# Mutations of a minibinder against a phage gp6-like head-tail connector protein

The target was the phage gp6-like head-tail connector protein from Parvularcula.

Target sequence: MYTLLTPPASEPLSLSDVKTALRIDHDDDDTALAGMIATARTFLERRLDHAFLDQSWQARVEGAPDGPVPLRPGAVTAVTSVTITDEDGATTALSSDDWRLCGSKPESIQFLTPLPSSTSHIDVVYSSGAADTDDIPADLLRALYLLTAHYYEERELFRERRYVPVPLGVEALIEAYKEVRL

Starting minibinder: SKLSGDELFDLFMKYAFAFSQYMYDPEKQYEKIKEISPDLSKEEVKKILELMAKIYDKIYDKVFR

Predicted structure:
């Protein structure tokens, strides 16, 4: 179980850079384009298991694990807290001596002492992602640009004035999507 | 009373964002879809989330193939 605690403060692609690359010289689509950038970013972060820019998460683990626990998305840059909750609801904070980050990014946490058999769950609060856009690999930024451009081009397909009745029935939305194709 | 192509695209972008942003938080996904489209039933929201999941699974291969 992974919960987003603090989203990234900004997007990895600036609106002006995307507009320049797509040769957009007006402001009429700025809000739509910002939405496309954000949607492309969240898609890739989940699809690639990778955080572009600094953001914080909570991982919840049921019981007491016996091996490395994945922390998604990676690469993990810091662990803020590790909290054990027992079967009675009492909480205990682990010190940094009781765990280590592992994996190549790193992207996992290993507990260095046996966890109590009474453990109900463990909560790990951590940060992932680069502090600065300059630290993001160029191929990942290019992937983000390509998906953003894809959404922008797909908007042209929707411009054939698809009309959906209001109030919206889900079947009408599904049928409209099928006709436009992604 | 109808949605234009641009309005429909913007709606799908909002749904796709809510799906991905809160992928591991189903209660939050539901809440965000209801905020975007308050008139949808619980069952209609579930079908929208199923549609977004299918799009999510397919779009990587379509764009980056």
């Amino acid at each position: 179980m992974y919960t987003l605690l603090t989203p990234p403060a900004s997007e990895p692609l600036s609106l002006s850079d995307v507009k320049t690359a797509l040769r957009i010289d007006h402001d009429d689509d700025d809000t739509a384009l910002a939405g496309m950038i954000a949607t492309a970013r969240t898609f890739l972060e989940r699809r690639l298991d990778h955080a572009f820019l600094d953001q914080s998460w909570q991982a919840r683990v049921e019981g007491a694990p016996d091996g490395p626990v994945p922390l998604r998305p990676g690469a993990v840059t810091a662990v803020t807290s590790v909290t054990i909750t027992d079967e009675d609801g009492a909480t205990t904070a682990l010190s940094s001596d009781d765990w280590r980050l592992c994996g190549s990014k790193p992207e996992s946490i290993q507990f260095l002492t046996p966890l109590p058999s009474s453990t109900s769950h463990i909560d790990v609060v951590y940060s992932s992602g680069a502090a600065d856009t300059d630290d993001i690999p160029a191929d990942l930024l290019r992937a983000l640009y390509l998906l953003t451009a894809h959404y922008y081009e797909e908007r042209e397909l929707f411009r054939e004035r698809r009309y959906v009745p209001v109030p919206l029935g889900v079947e009408a939305l599904i049928e409209a999507y099928k006709e436009v194709r992604l | 009373s109808k949605l234009s192509g641009d309005e429909l695209f913007d709606l799908f972008m909002k749904y796709a964002f809510a799906f991905s942003q809160y992928m591991y938080d189903p209660e939050k996904q539901y809440e965000k879809i209801k905020e975007i489209s308050p008139d949808l039933s619980k069952e209609e929201v579930k079908k929208i989330l199923e549609l977004m999941a299918k799009i999510y699974d397919k779009i990587y291969d379509k764009v980056f193939r």

All structures and binding changes described here came from computational prediction, not from measurement.

## L11K

For L11K, in the binder's first helix, the predicted binding verdict was neutral. Leu11 had rested against the target's Leu168, which the lysine only grazed, and the binder's N-terminal loop lost backbone hydrogen bonds to the target's Val164 and Val166. These contacts appeared to be dispensable. The starting design remained the parent, the best design so far and the basis for the next variant.

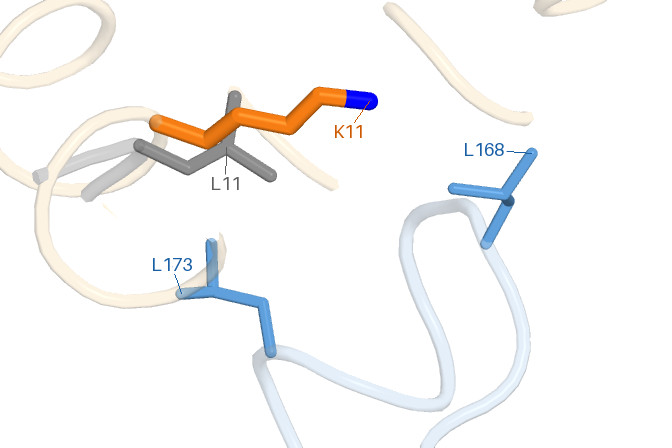
L11K, with the old side chain in gray, the new one in orange, and the target's Leu168 and Leu173 in blue. Here and below, any dashes link polar atoms that lie close in one sampled model; the text follows the consensus of the predictions, so the two can differ.

## V63I

Predicted binding after V63I, in the binder's third helix, was reduced. Val63 had sat against the target's Leu147 and His150, whereas isoleucine met Leu146 instead. The extra methylene may have been too much for the space that valine occupied. The mutation was dropped.

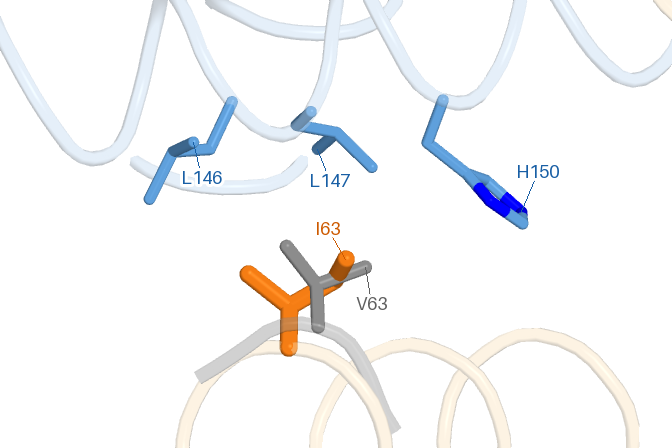
V63I beside the target's Leu146, Leu147 and His150.

## F64W

Owing to F64W, one position further along, the modelled complex weakened. Phe64 had lain against the target's Leu44, Ala143 and Leu146. Tryptophan kept Ala143 but traded the others for Leu48 and Leu140, suggesting that the larger indole could not settle into the same hydrophobic site. Phenylalanine was retained.

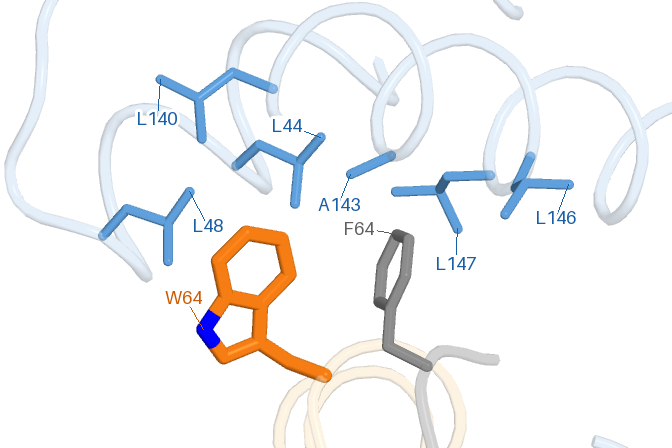
F64W among the target's Leu44, Leu48, Leu140, Ala143, Leu146 and Leu147.

## Y56M

For Y56M, also in the third helix, the predicted verdict was favorable. Tyr56 had contacted the target's Phe43 and Arg47 and hydrogen-bonded to the Arg47 backbone. Methionine kept only Phe43, and the binder shifted on the target. The binder's Asp10 gained a salt bridge to the target's Arg155, while its Phe12 and Ser20 reached the target's Leu173 and Phe43, respectively. Its N-terminal loop lost backbone hydrogen bonds to the target.

A slimmer, flexible side chain may have let the first helix seat better, outweighing these losses. This variant became the parent.

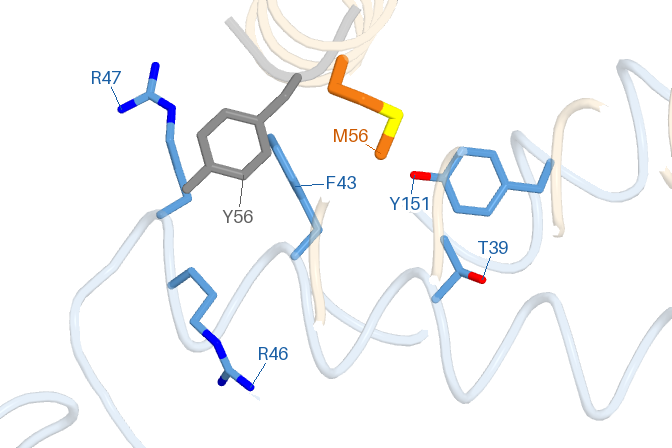
Y56M with the target's Thr39, Phe43, Arg46, Arg47 and Tyr151.

## S20A

Computed binding after S20A, in the first helix, was essentially unchanged. Like serine, alanine fitted against the target's Thr42 and Phe43, although a backbone hydrogen bond to the target's Arg46 disappeared. Small size seemed sufficient here, with no need for the hydroxyl. The parent kept its serine.

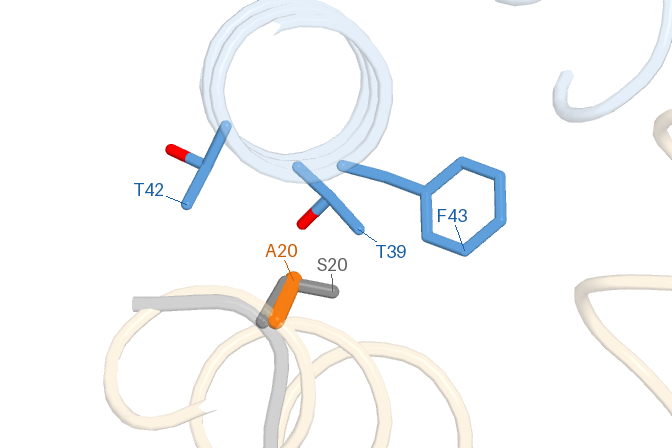
S20A next to the target's Thr39, Thr42 and Phe43.

## F9Y

With F9Y, in the first helix, the complex was predicted to strengthen. In the parent, Phe9 lay against the target's Tyr151, Glu154 and Arg155. Tyrosine preserved these contacts, added the target's Met36 and Phe158, and formed a hydrogen bond to the backbone of Tyr151. The gain plausibly arose because the hydroxyl found a polar partner without sacrificing the packing of the ring. F9Y was carried forward alongside Y56M.

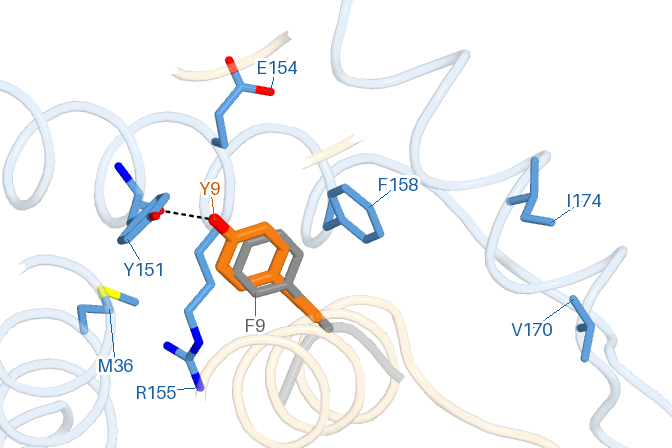
F9Y amid target residues including Met36, Tyr151, Glu154, Arg155 and Phe158.

## K2E

The computed verdict on K2E, in the N-terminal loop, was neutral. Lys2 had only brushed the target's Pro165 and Val166, and glutamate was similarly loose against the target's Tyr163. The charge reversal probably mattered little because neither side chain was closely engaged. Extra packing by the binder's Ile48 and Leu51 brought no net benefit, and the mutation was not kept.

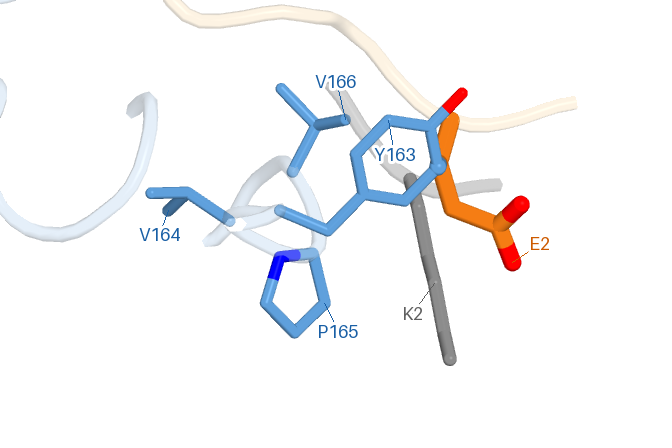
K2E along the target's Tyr163, Val164, Pro165 and Val166.

## D57E

Predicted binding after D57E, in the third helix, was improved. Aspartate and glutamate both formed a salt bridge with the target's Arg47, so the contacts alone did not explain the difference. The longer side chain may have reached the arginine with less strain. D57E joined Y56M and F9Y in the parent.

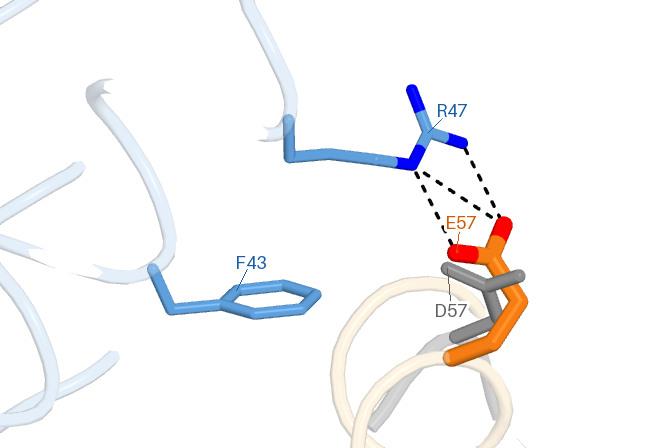
D57E with the target's Phe43 and Arg47.

## Y60T

As a result of Y60T, in the third helix, the modelled complex weakened. Tyr60 had covered the target's Phe43, Leu44, Arg47 and Leu48. Threonine reached only Arg47, and the binder's Glu57 lost its salt bridge to that residue. A short, polar side chain apparently could not replace the ring on this largely hydrophobic patch, even though the N-terminal loop regained backbone hydrogen bonds. Tyrosine stayed.

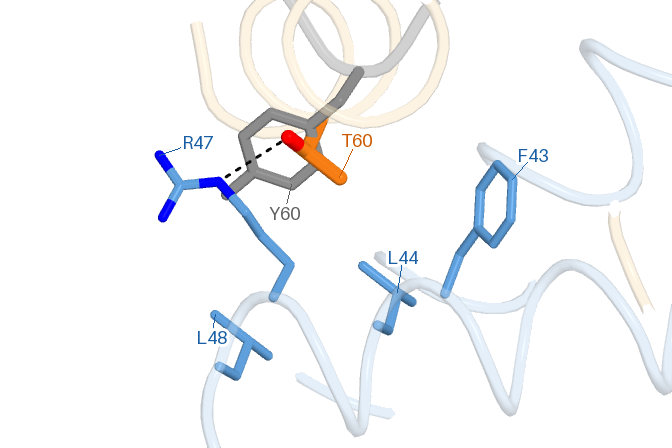
Y60T facing the target's Phe43, Leu44, Arg47 and Leu48.

## L40W

For L40W, in a loop ahead of the third helix, the predicted verdict was neutral. Leu40 had made only glancing contact with the target's Pro167. Tryptophan extended to the target's Val170 and Leu173, and the binder's N-terminal loop gained backbone hydrogen bonds. The added contacts did not translate into an advantage, and the parent was retained.

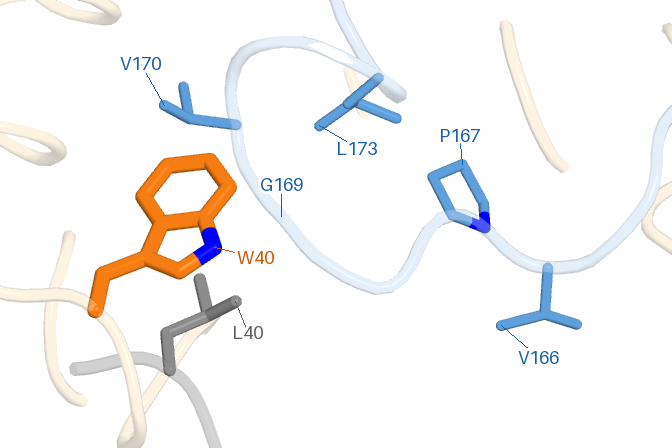
L40W near the target's Val166, Pro167, Gly169, Val170 and Leu173.

## K2V

Modelled binding after K2V, in the N-terminal loop, was about the same. In the current parent, Lys2 leaned on the target's Tyr163. Valine kept that contact and added the target's Val164, while the binder's Leu8 lost touch with Tyr163. As with K2E, the position seemed indifferent to side-chain chemistry, and lysine remained.

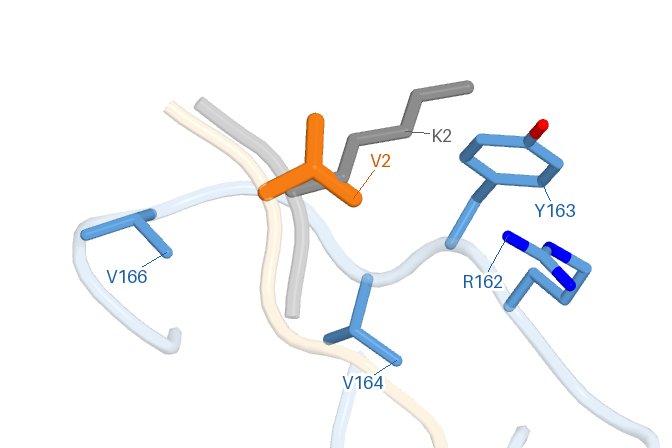
K2V beside the target's Arg162, Tyr163, Val164 and Val166.

## L3Y

Owing to L3Y, in the same loop, the complex was predicted to weaken. The backbone of Leu3 had hydrogen-bonded to that of the target's Tyr163. Tyrosine lost this bond and merely skimmed the target's Tyr163, Val164 and Leu168. The binder's Asp6 also lost its salt bridge to the target's Arg155, and its Tyr9 parted from the target's Met36. The bulky ring may have displaced the loop and disturbed the adjoining helix. The variant was discarded.

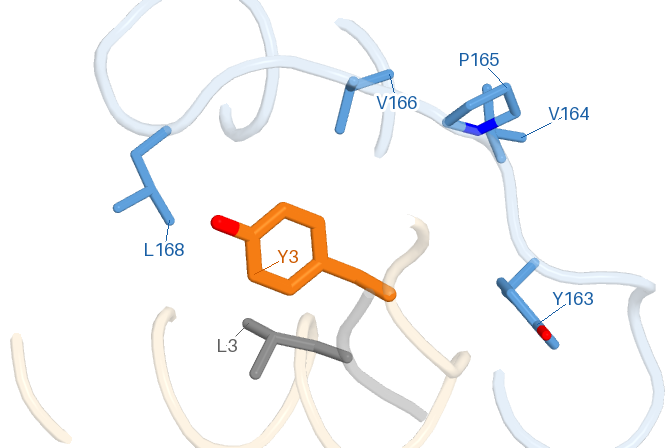
L3Y with the target's Tyr163, Val164, Pro165, Val166 and Leu168.

## L40R

For the loop mutation L40R, the predicted verdict was strongly unfavorable. The variant could not be placed reliably on the target, so its contacts offered no explanation. Leucine had scarcely reached the target's Pro167, and tryptophan had been tolerated, which argued against bulk alone as the cause. A positive charge may have been unwelcome beside this nonpolar stretch of the target, or may have upset the binder's own fold. Leucine was kept.

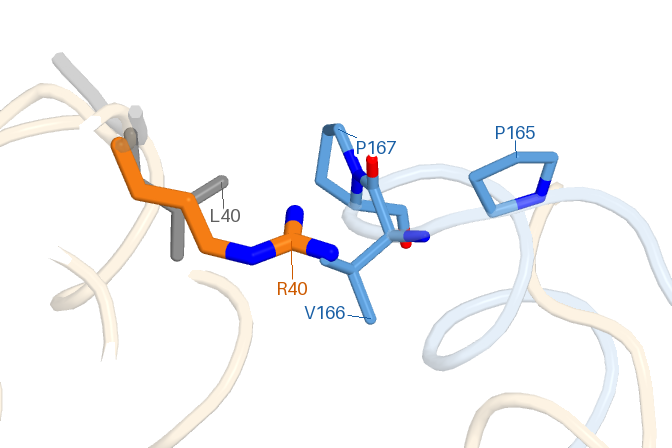
L40R, overlaid on the parent's pose, near the target's Pro165, Val166 and Pro167.

## D6Y

Predicted binding after D6Y, in the first helix, was effectively unchanged. Asp6 had formed salt bridges with the target's Arg155 and Arg159. Tyrosine lay against both arginines and hydrogen-bonded to the target's Glu156 and Arg159, while the binder shifted position. The new packing and hydrogen bonds seem to have roughly repaid the lost charge pairing. The mutation was not adopted.

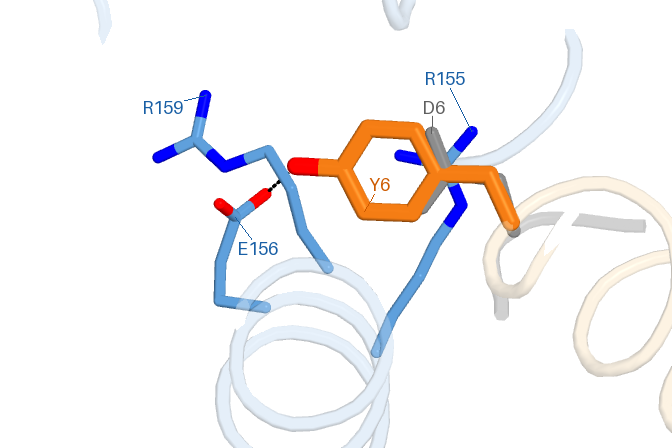
D6Y with the target's Arg155, Glu156 and Arg159.

## M23D

With M23D, in the loop after the first helix, the computed complex weakened. Met23 had spanned the target's Phe43 and Arg46, but aspartate touched only Arg46 and formed no salt bridge with it. The binder's Tyr60 also lost contact with the target's Leu48. Despite the nearby arginine, this site appeared to suit a long nonpolar chain better than a short acid. The parent stood.

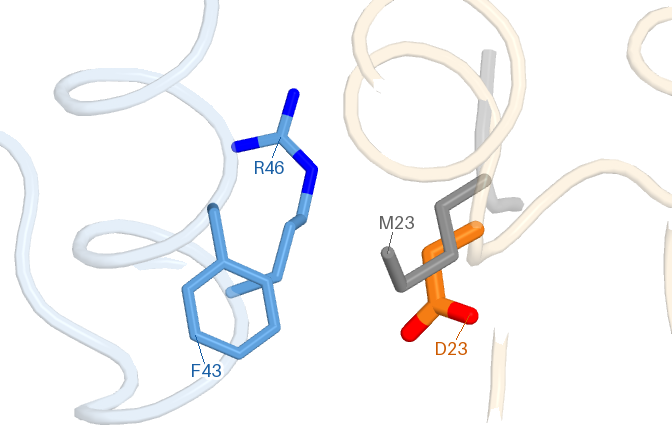
M23D beside the target's Phe43 and Arg46.

## The final design: F9Y, Y56M and D57E

The best design combined F9Y, Y56M and D57E. It was predicted to bind far better than the starting minibinder, and its interface was modelled with confidence.

Final sequence: SKLSGDELYDLFMKYAFAFSQYMYDPEKQYEKIKEISPDLSKEEVKKILELMAKIMEKIYDKVFR

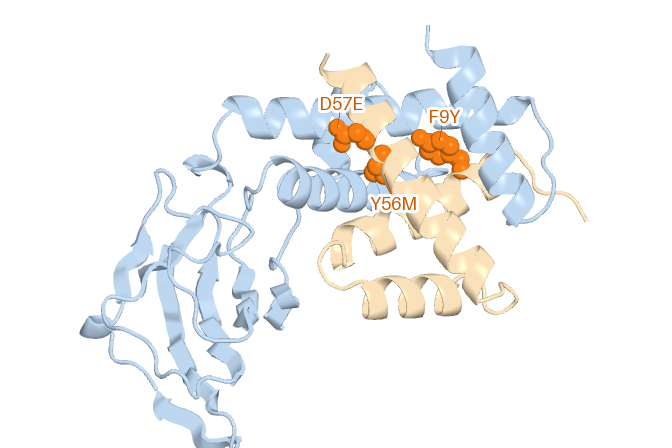
The whole final complex, with the target in pale blue, the binder in pale orange, and the side chains changed by F9Y, Y56M and D57E as orange spheres.

## What the predictions favored

The binder's first and third helices carried most of the interface. In the first, the predictions favored tyrosine at position 9, where the ring packed broadly and a hydrogen bond reached the backbone of the target's Tyr151. The binder's Asp6 and Asp10 paired with target arginines, although tyrosine served equally well at position 6. Its Phe12, Met13 and Phe17, with Tyr24 in the following loop, supplied further packing but were never varied. Either serine or alanine suited position 20.

Around the target's Phe43 and Arg47, the preferred binder residues were flexible, nonpolar methionines at 23 and 56, glutamate at 57 for the salt bridge, and an aromatic ring at 60. Near the target's Leu146 and Leu147, the predictions favored hydrophobic side chains of closely matched size, valine at 63 and phenylalanine at 64.

The changes to avoid were enlarging binder positions 63 or 64, replacing the ring at 60 with a small polar residue, placing a short acid at 23 or tyrosine at 3 and, above all, introducing arginine at 40. Extra hydrophobic contact from positions 2 and 40 was tolerated but brought no predicted gain.